# A nanobody against a Rotaria leucine-rich repeat domain

Target, from the Rotaria disease resistance R13L4/SHOC-2-like LRR domain-containing protein: MFNSNLNWDGIPTKIKRAIETSLEHLDEHKFILNDTNIEFIDDYCWDLITCHLKQLLYMNMAHNKLKNLPSHISNLIHLKTLNLTNNHLEKLPPAIISLSHLRILKLGHNHLCSLPRSFGSLKSLEILDLTGNDLHEDSLTNDFFQLSNIYWM

Starting binder, a nanobody (VHH): QVQLQESGGGLVQAGGSLRLSCAKSGRGYIIFSMGWFRQAPGKEREFVAAITWSSGNTNYADSVKGRFTILRDKGMNTAYLQMNSLEPEDTAVYYCAAILKNIANRSVGIFWGQGTQVTVSS

The site lay near the C-terminus of this target sequence. It comprised a loop from Leu130 to His136, the acidic helical residues Glu137 and Asp138, and a largely hydrophobic stretch containing Phe144, Phe145 and Trp152. The nanobody approached it with all three complementarity-determining regions (CDRs) and part of its framework. Numbering runs sequentially along each chain rather than by an antibody scheme, and every residue mentioned from 130 upward belongs to the target.

All structures and outcomes here were computed predictions, untested by experiment. Each mutant was built on the current lead, the best design up to that point, and compared with it.

## CDR3 and its surroundings

The first mutant combined alanine 50 to histidine, in CDR2, with asparagine 105 to alanine, in CDR3. Ala50 had grazed the target's Asn142, while Asn105 had rested on Thr131 and formed a backbone hydrogen bond with Gly132. The pair was predicted to be detrimental to binding and was dropped. His50 packed against Asn142 and Phe145, and Ala105 kept the backbone bond, but the contact with Thr131 disappeared, as did that of the binder's Val108 with Phe144. Either substitution could have been responsible.

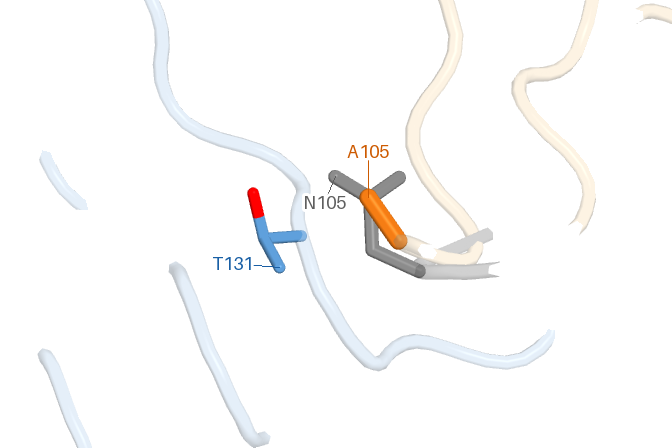
Asparagine 105 to alanine beside Thr131, with the old side chain in gray, the new one in orange and the target in blue. In every panel, a dashed line is a polar contact in that particular model; the text follows the consensus of the predictions, so the two can differ.

Next came isoleucine 103 to proline with glycine 109 to arginine. Ile103 had no stable target contact, and Gly109 only brushed Trp152. The predicted result was a neutral change, so neither was kept. Pro103 made no lasting contact either, while Arg109 lay against Trp152. Arginine often pairs well with aromatic rings, but this combination showed no net benefit.

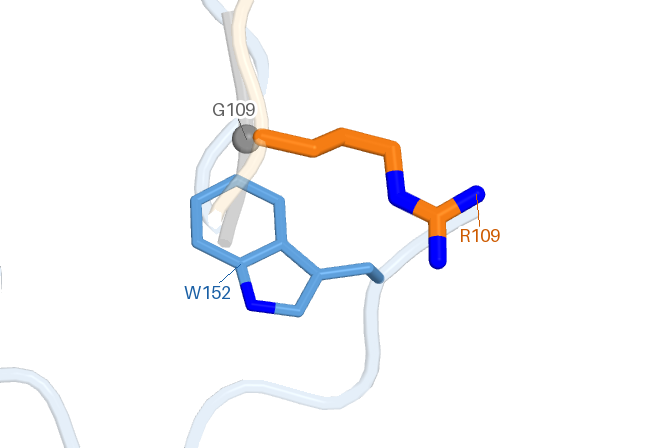
Glycine 109 to arginine, with the target's Trp152.

## CDR2 and CDR1 along the helical residues

Serine 55 to arginine replaced a CDR2 residue that scarcely reached Glu137. In predicted binding, the advantage went to the mutant, which became the current lead. Arg55 formed a salt bridge with Asp138 and a hydrogen bond from its backbone to Glu137. A long, positive side chain probably suited this acidic patch because it could reach a carboxylate that serine could not.

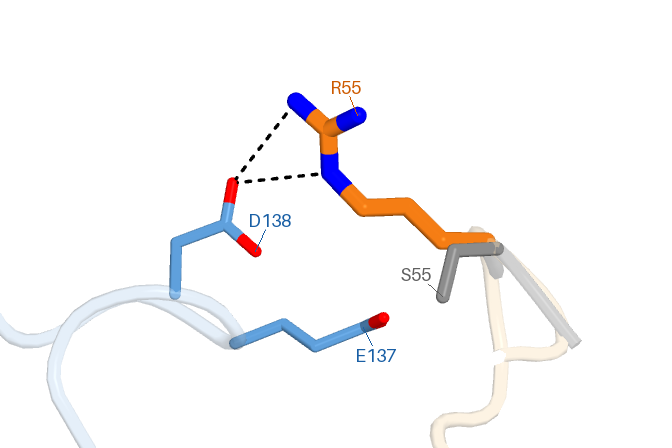
Serine 55 to arginine, with the target's Glu137 and Asp138.

Serine 33 to methionine altered a CDR1 residue that sat against Phe145. The modelled hold on the target tightened, and Met33 joined Arg55 in the current lead. Methionine retained the Phe145 contact and extended to Thr141 and Asn142. Its flexible, unbranched chain apparently filled space that serine had left open.

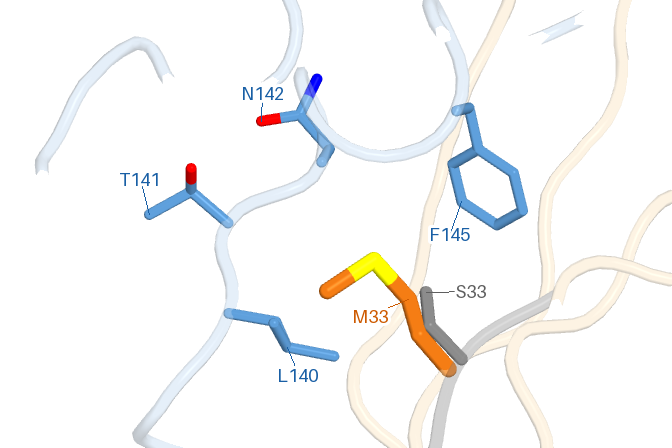
Serine 33 to methionine, with the target's Leu140, Thr141, Asn142 and Phe145.

## Contacts with the aromatic patch and the target loop

Isoleucine 110 to arginine changed a CDR3 residue that nestled among Phe144, Phe145, Leu147 and Trp152, with a backbone hydrogen bond to the last. The binder was predicted to become less sticky, and Ile110 stayed. Arginine still touched Trp152 and hydrogen-bonded to the backbone of Phe145 and Leu147, but most of the nonpolar packing was gone. The binder's Val108 also lost Phe144, and Met33 lost Thr141. Polar bonds and some new framework contacts seemed a poor exchange for a hydrophobic fit.

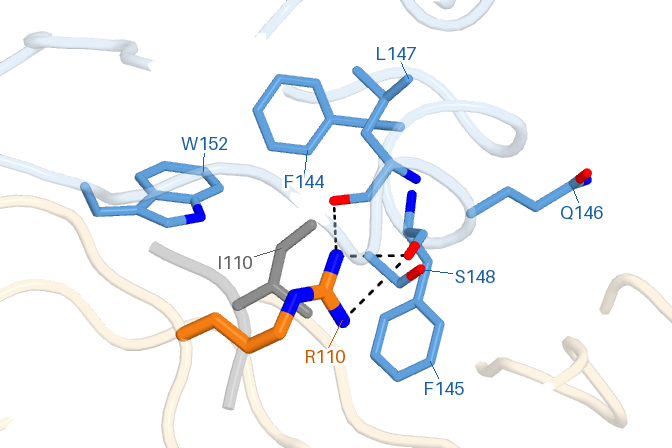
Isoleucine 110 to arginine, with target residues including Phe144, Phe145, Leu147 and Trp152.

Phenylalanine 32 to glutamate replaced a CDR1 ring that lay across Leu135, His136, Glu137 and Leu140. This was expected to be highly detrimental to binding and was rejected. Glu32 hydrogen-bonded to the backbone of Glu137, but lost both leucines and brought its negative charge close to that residue's own. The binder's Met33 and Ser54 also gave up contacts. Lost packing and charge repulsion probably acted together.

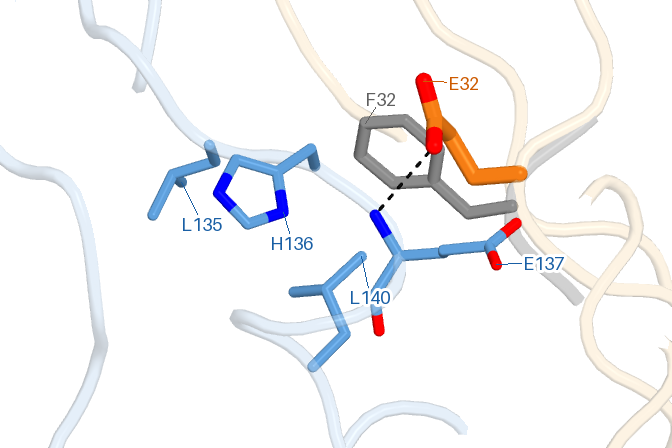
Phenylalanine 32 to glutamate, with the target's Leu135, His136, Glu137 and Leu140.

Arginine 106 to leucine was paired with glycine 109 to alanine. Arg106 had rested on Gly132, hydrogen-bonded to the backbone of Gly132 and Asn133, and formed a salt bridge with Asp134; Gly109 had skimmed Trp152. The prediction was a large setback, and both were discarded. Leu106 kept only the packing on Gly132, while Ala109 settled against Trp152. Losing the polar network was a plausible cause, although the alanine's share could not be separated.

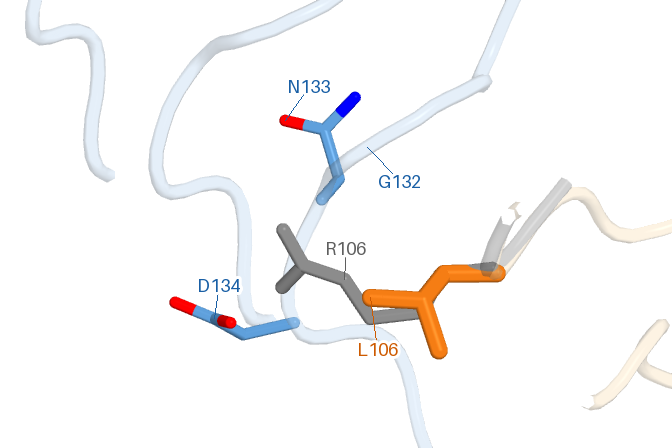
Arginine 106 to leucine, with the target's Gly132, Asn133 and Asp134.

## The edges of the interface

Asparagine 57 to serine involved a CDR2 residue with no persistent target contact. In predicted binding, mutant and current lead roughly tied, and Asn57 was retained. Serine did not engage the target either, so exchanging these small polar residues presumably mattered little.

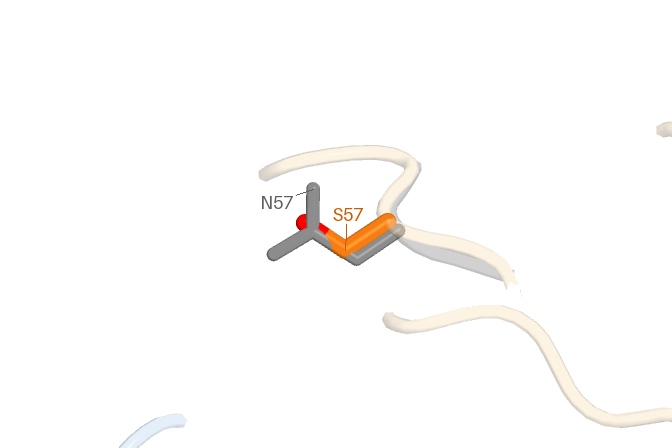
Asparagine 57 to serine, with no target residue near enough to be drawn.

Serine 107 to arginine changed a CDR3 residue that leaned on Thr131. The computed hold loosened, and the substitution was set aside. Yet Arg107 hydrogen-bonded to Thr131 and the backbone of Met153, and packed against Trp152 and Met153. These added contacts did not explain the result, a reminder that touching more of a target need not help.

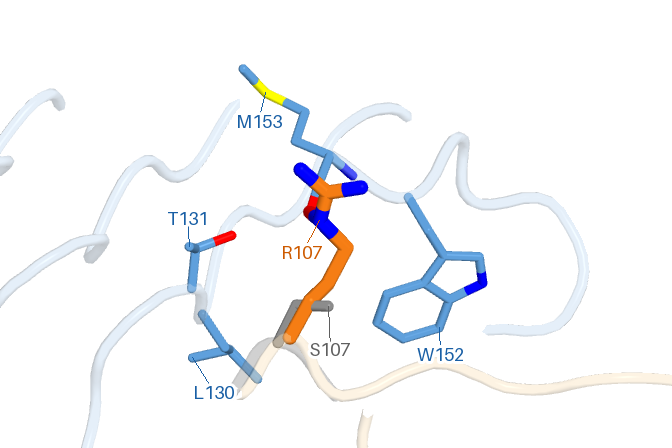
Serine 107 to arginine, with the target's Leu130, Thr131, Trp152 and Met153.

## Side-chain shape and charge across the CDRs

Methionine 33 to valine shortened the side chain spanning Thr141, Asn142 and Phe145. The mutant was predicted to be far less sticky, so Met33 remained. Valine reached only Phe145, as serine had. Taken together, the three residues suggested that this position needed reach and that hydrophobicity alone was insufficient.

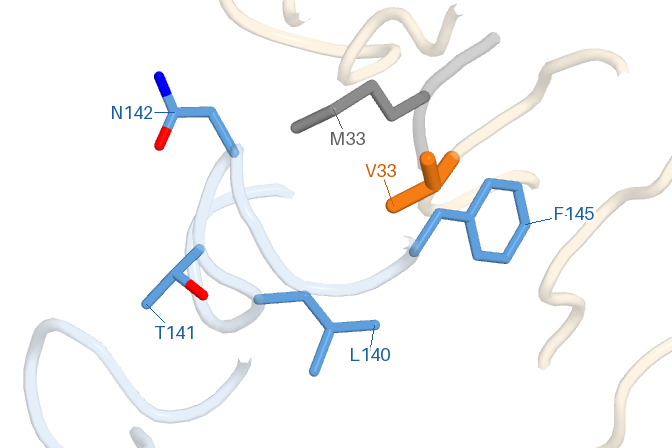
Methionine 33 to valine, with the target's Leu140, Thr141, Asn142 and Phe145.

Glycine 109 to aspartate put an acid where the binder had lightly touched Trp152. It was predicted to harm binding greatly and was not kept. Asp109 found no stable partner, and distant contacts shifted: Ser54 lost its hydrogen bonds to Glu137 and Met33 left Thr141, though some new packing appeared. An unpaired negative charge near an acidic target may have disturbed how the whole binder sat.

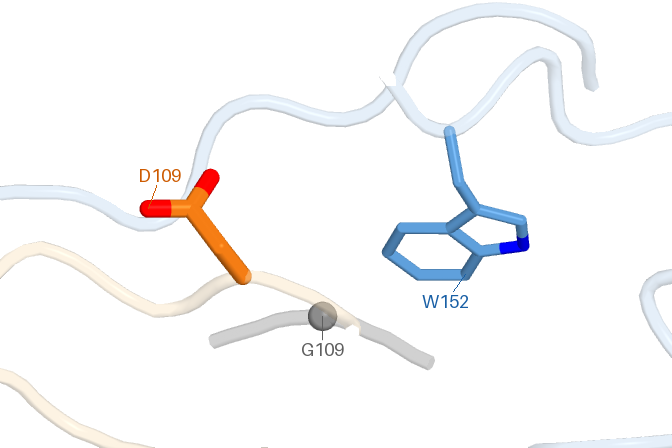
Glycine 109 to aspartate, with the target's Trp152.

Threonine 52 to isoleucine replaced a CDR2 residue that, in the current lead, both packed against Glu137 and hydrogen-bonded to it. The computed outcome was a setback, and Thr52 stayed. Isoleucine preserved the packing but had no hydroxyl to offer, which suggested that the hydrogen bond mattered.

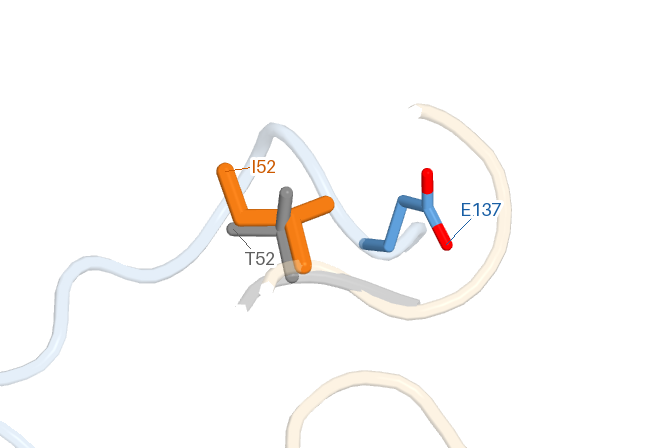
Threonine 52 to isoleucine, with the target's Glu137.

## CDR1 and CDR3 around the target loop and Trp152

Phenylalanine 32 to leucine came with glycine 109 to proline. Phe32 had covered Leu135, His136, Glu137 and Leu140, and Gly109 had sat at the edge of Trp152. The predicted advantage went to the current lead by a wide margin, and both were dropped. Leu32 retained only Glu137 and Leu140, while Pro109 merely grazed Met153. Elsewhere, Met33 slipped from Thr141 and Asn142 toward Phe144, and Asn105 lost Thr131. The smaller side chain, the stiffer backbone or both could have been to blame.

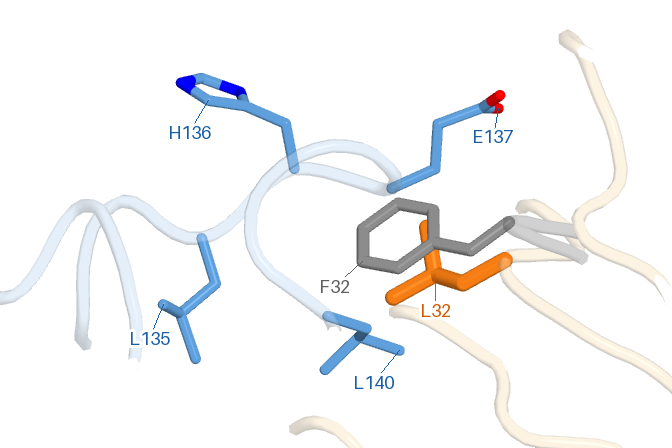
Phenylalanine 32 to leucine, with the target's Leu135, His136, Glu137 and Leu140.

Phenylalanine 32 to tyrosine was combined with serine 107 to asparagine, altering the same ring and the residue resting on Thr131. The modelled hold was essentially unchanged, and the current lead stood. Tyr32 packed against His136, Glu137 and Leu140 and hydrogen-bonded to the backbone of Leu135. Asn107 added packing and hydrogen bonds around Leu130 and Thr131. Keeping an aromatic ring seemed tolerable, although opposing effects of the two substitutions could have cancelled.

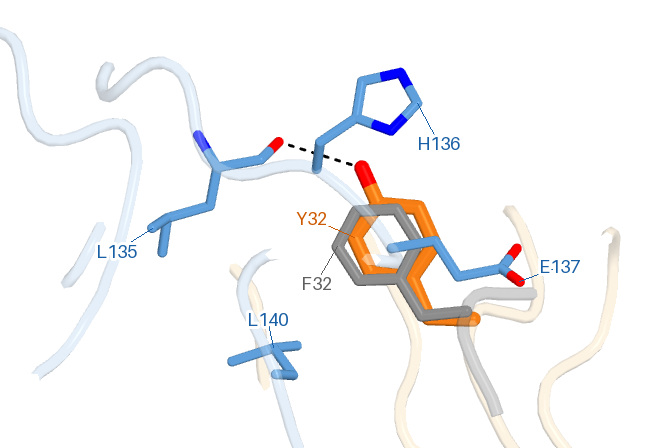
Phenylalanine 32 to tyrosine, with the target's Leu135, His136, Glu137 and Leu140.

Serine 107 to glycine was paired with glycine 109 to arginine, at positions that had respectively leaned on Thr131 and brushed Trp152. The pair was predicted to make the binder stickier, and both entered the current lead. Gly107 made only glancing contact with Leu130 and Thr131, while Arg109 packed against Trp152. Glycine may have let the loop accommodate the arginine. However, Arg109 had earlier given a tie with a different partner and background, and neither substitution was tried alone, so the credit belonged to the pair.

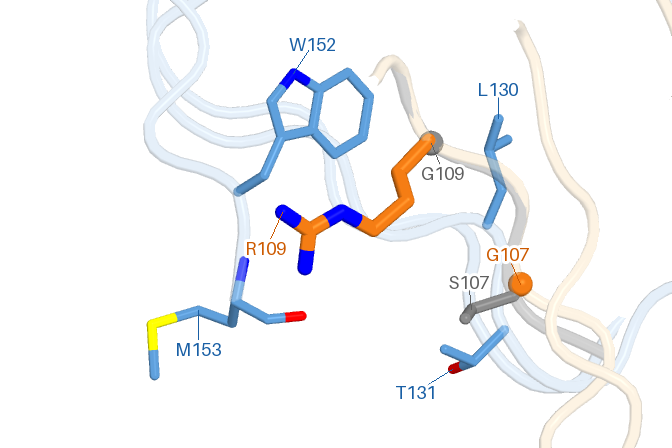
Serine 107 to glycine and glycine 109 to arginine, with the target's Leu130, Thr131, Trp152 and Met153.

## What the target wants from a binder

The best design carried serine 33 to methionine, serine 55 to arginine, serine 107 to glycine and glycine 109 to arginine. It was predicted to bind far better than the starting nanobody, with a confidently modelled interface.

Final sequence: QVQLQESGGGLVQAGGSLRLSCAKSGRGYIIFMMGWFRQAPGKEREFVAAITWSRGNTNYADSVKGRFTILRDKGMNTAYLQMNSLEPEDTAVYYCAAILKNIANRGVRIFWGQGTQVTVSS

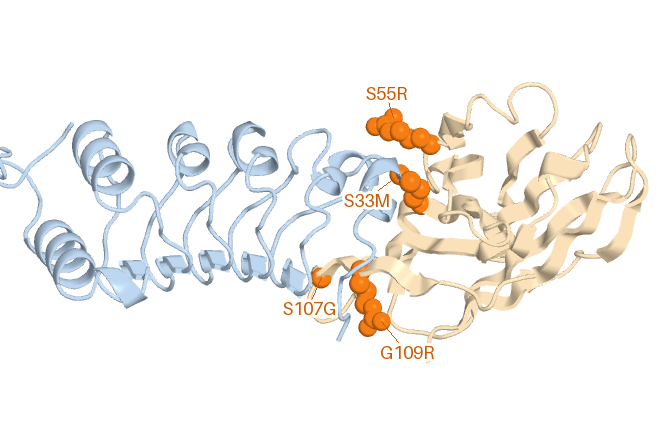
The final complex, with the target in pale blue, the binder in pale orange and the side chains that differ from the start as orange spheres.

The predictions favored hydrophobic coverage of the target's Phe144, Phe145 and Trp152, provided by the binder's Ile110 alongside the untested Phe37, Ala97, Ile99 and Val108. Position 33 did best with a long, flexible side chain, and position 32 appeared to need an aromatic ring across Leu135 to Leu140.

Around the acidic residues, they favored arginine at 55 for Asp138, a hydrogen-bonding side chain at 52 for Glu137, and probably arginine at 106 for Asp134. In CDR3, glycine at 107 and arginine at 109 were favored together.

The predictions argued against acids at 32 or 109, arginine at 107 or 110, a short side chain at 33, and the exchange of polar partners of the target's carboxylates for purely nonpolar residues.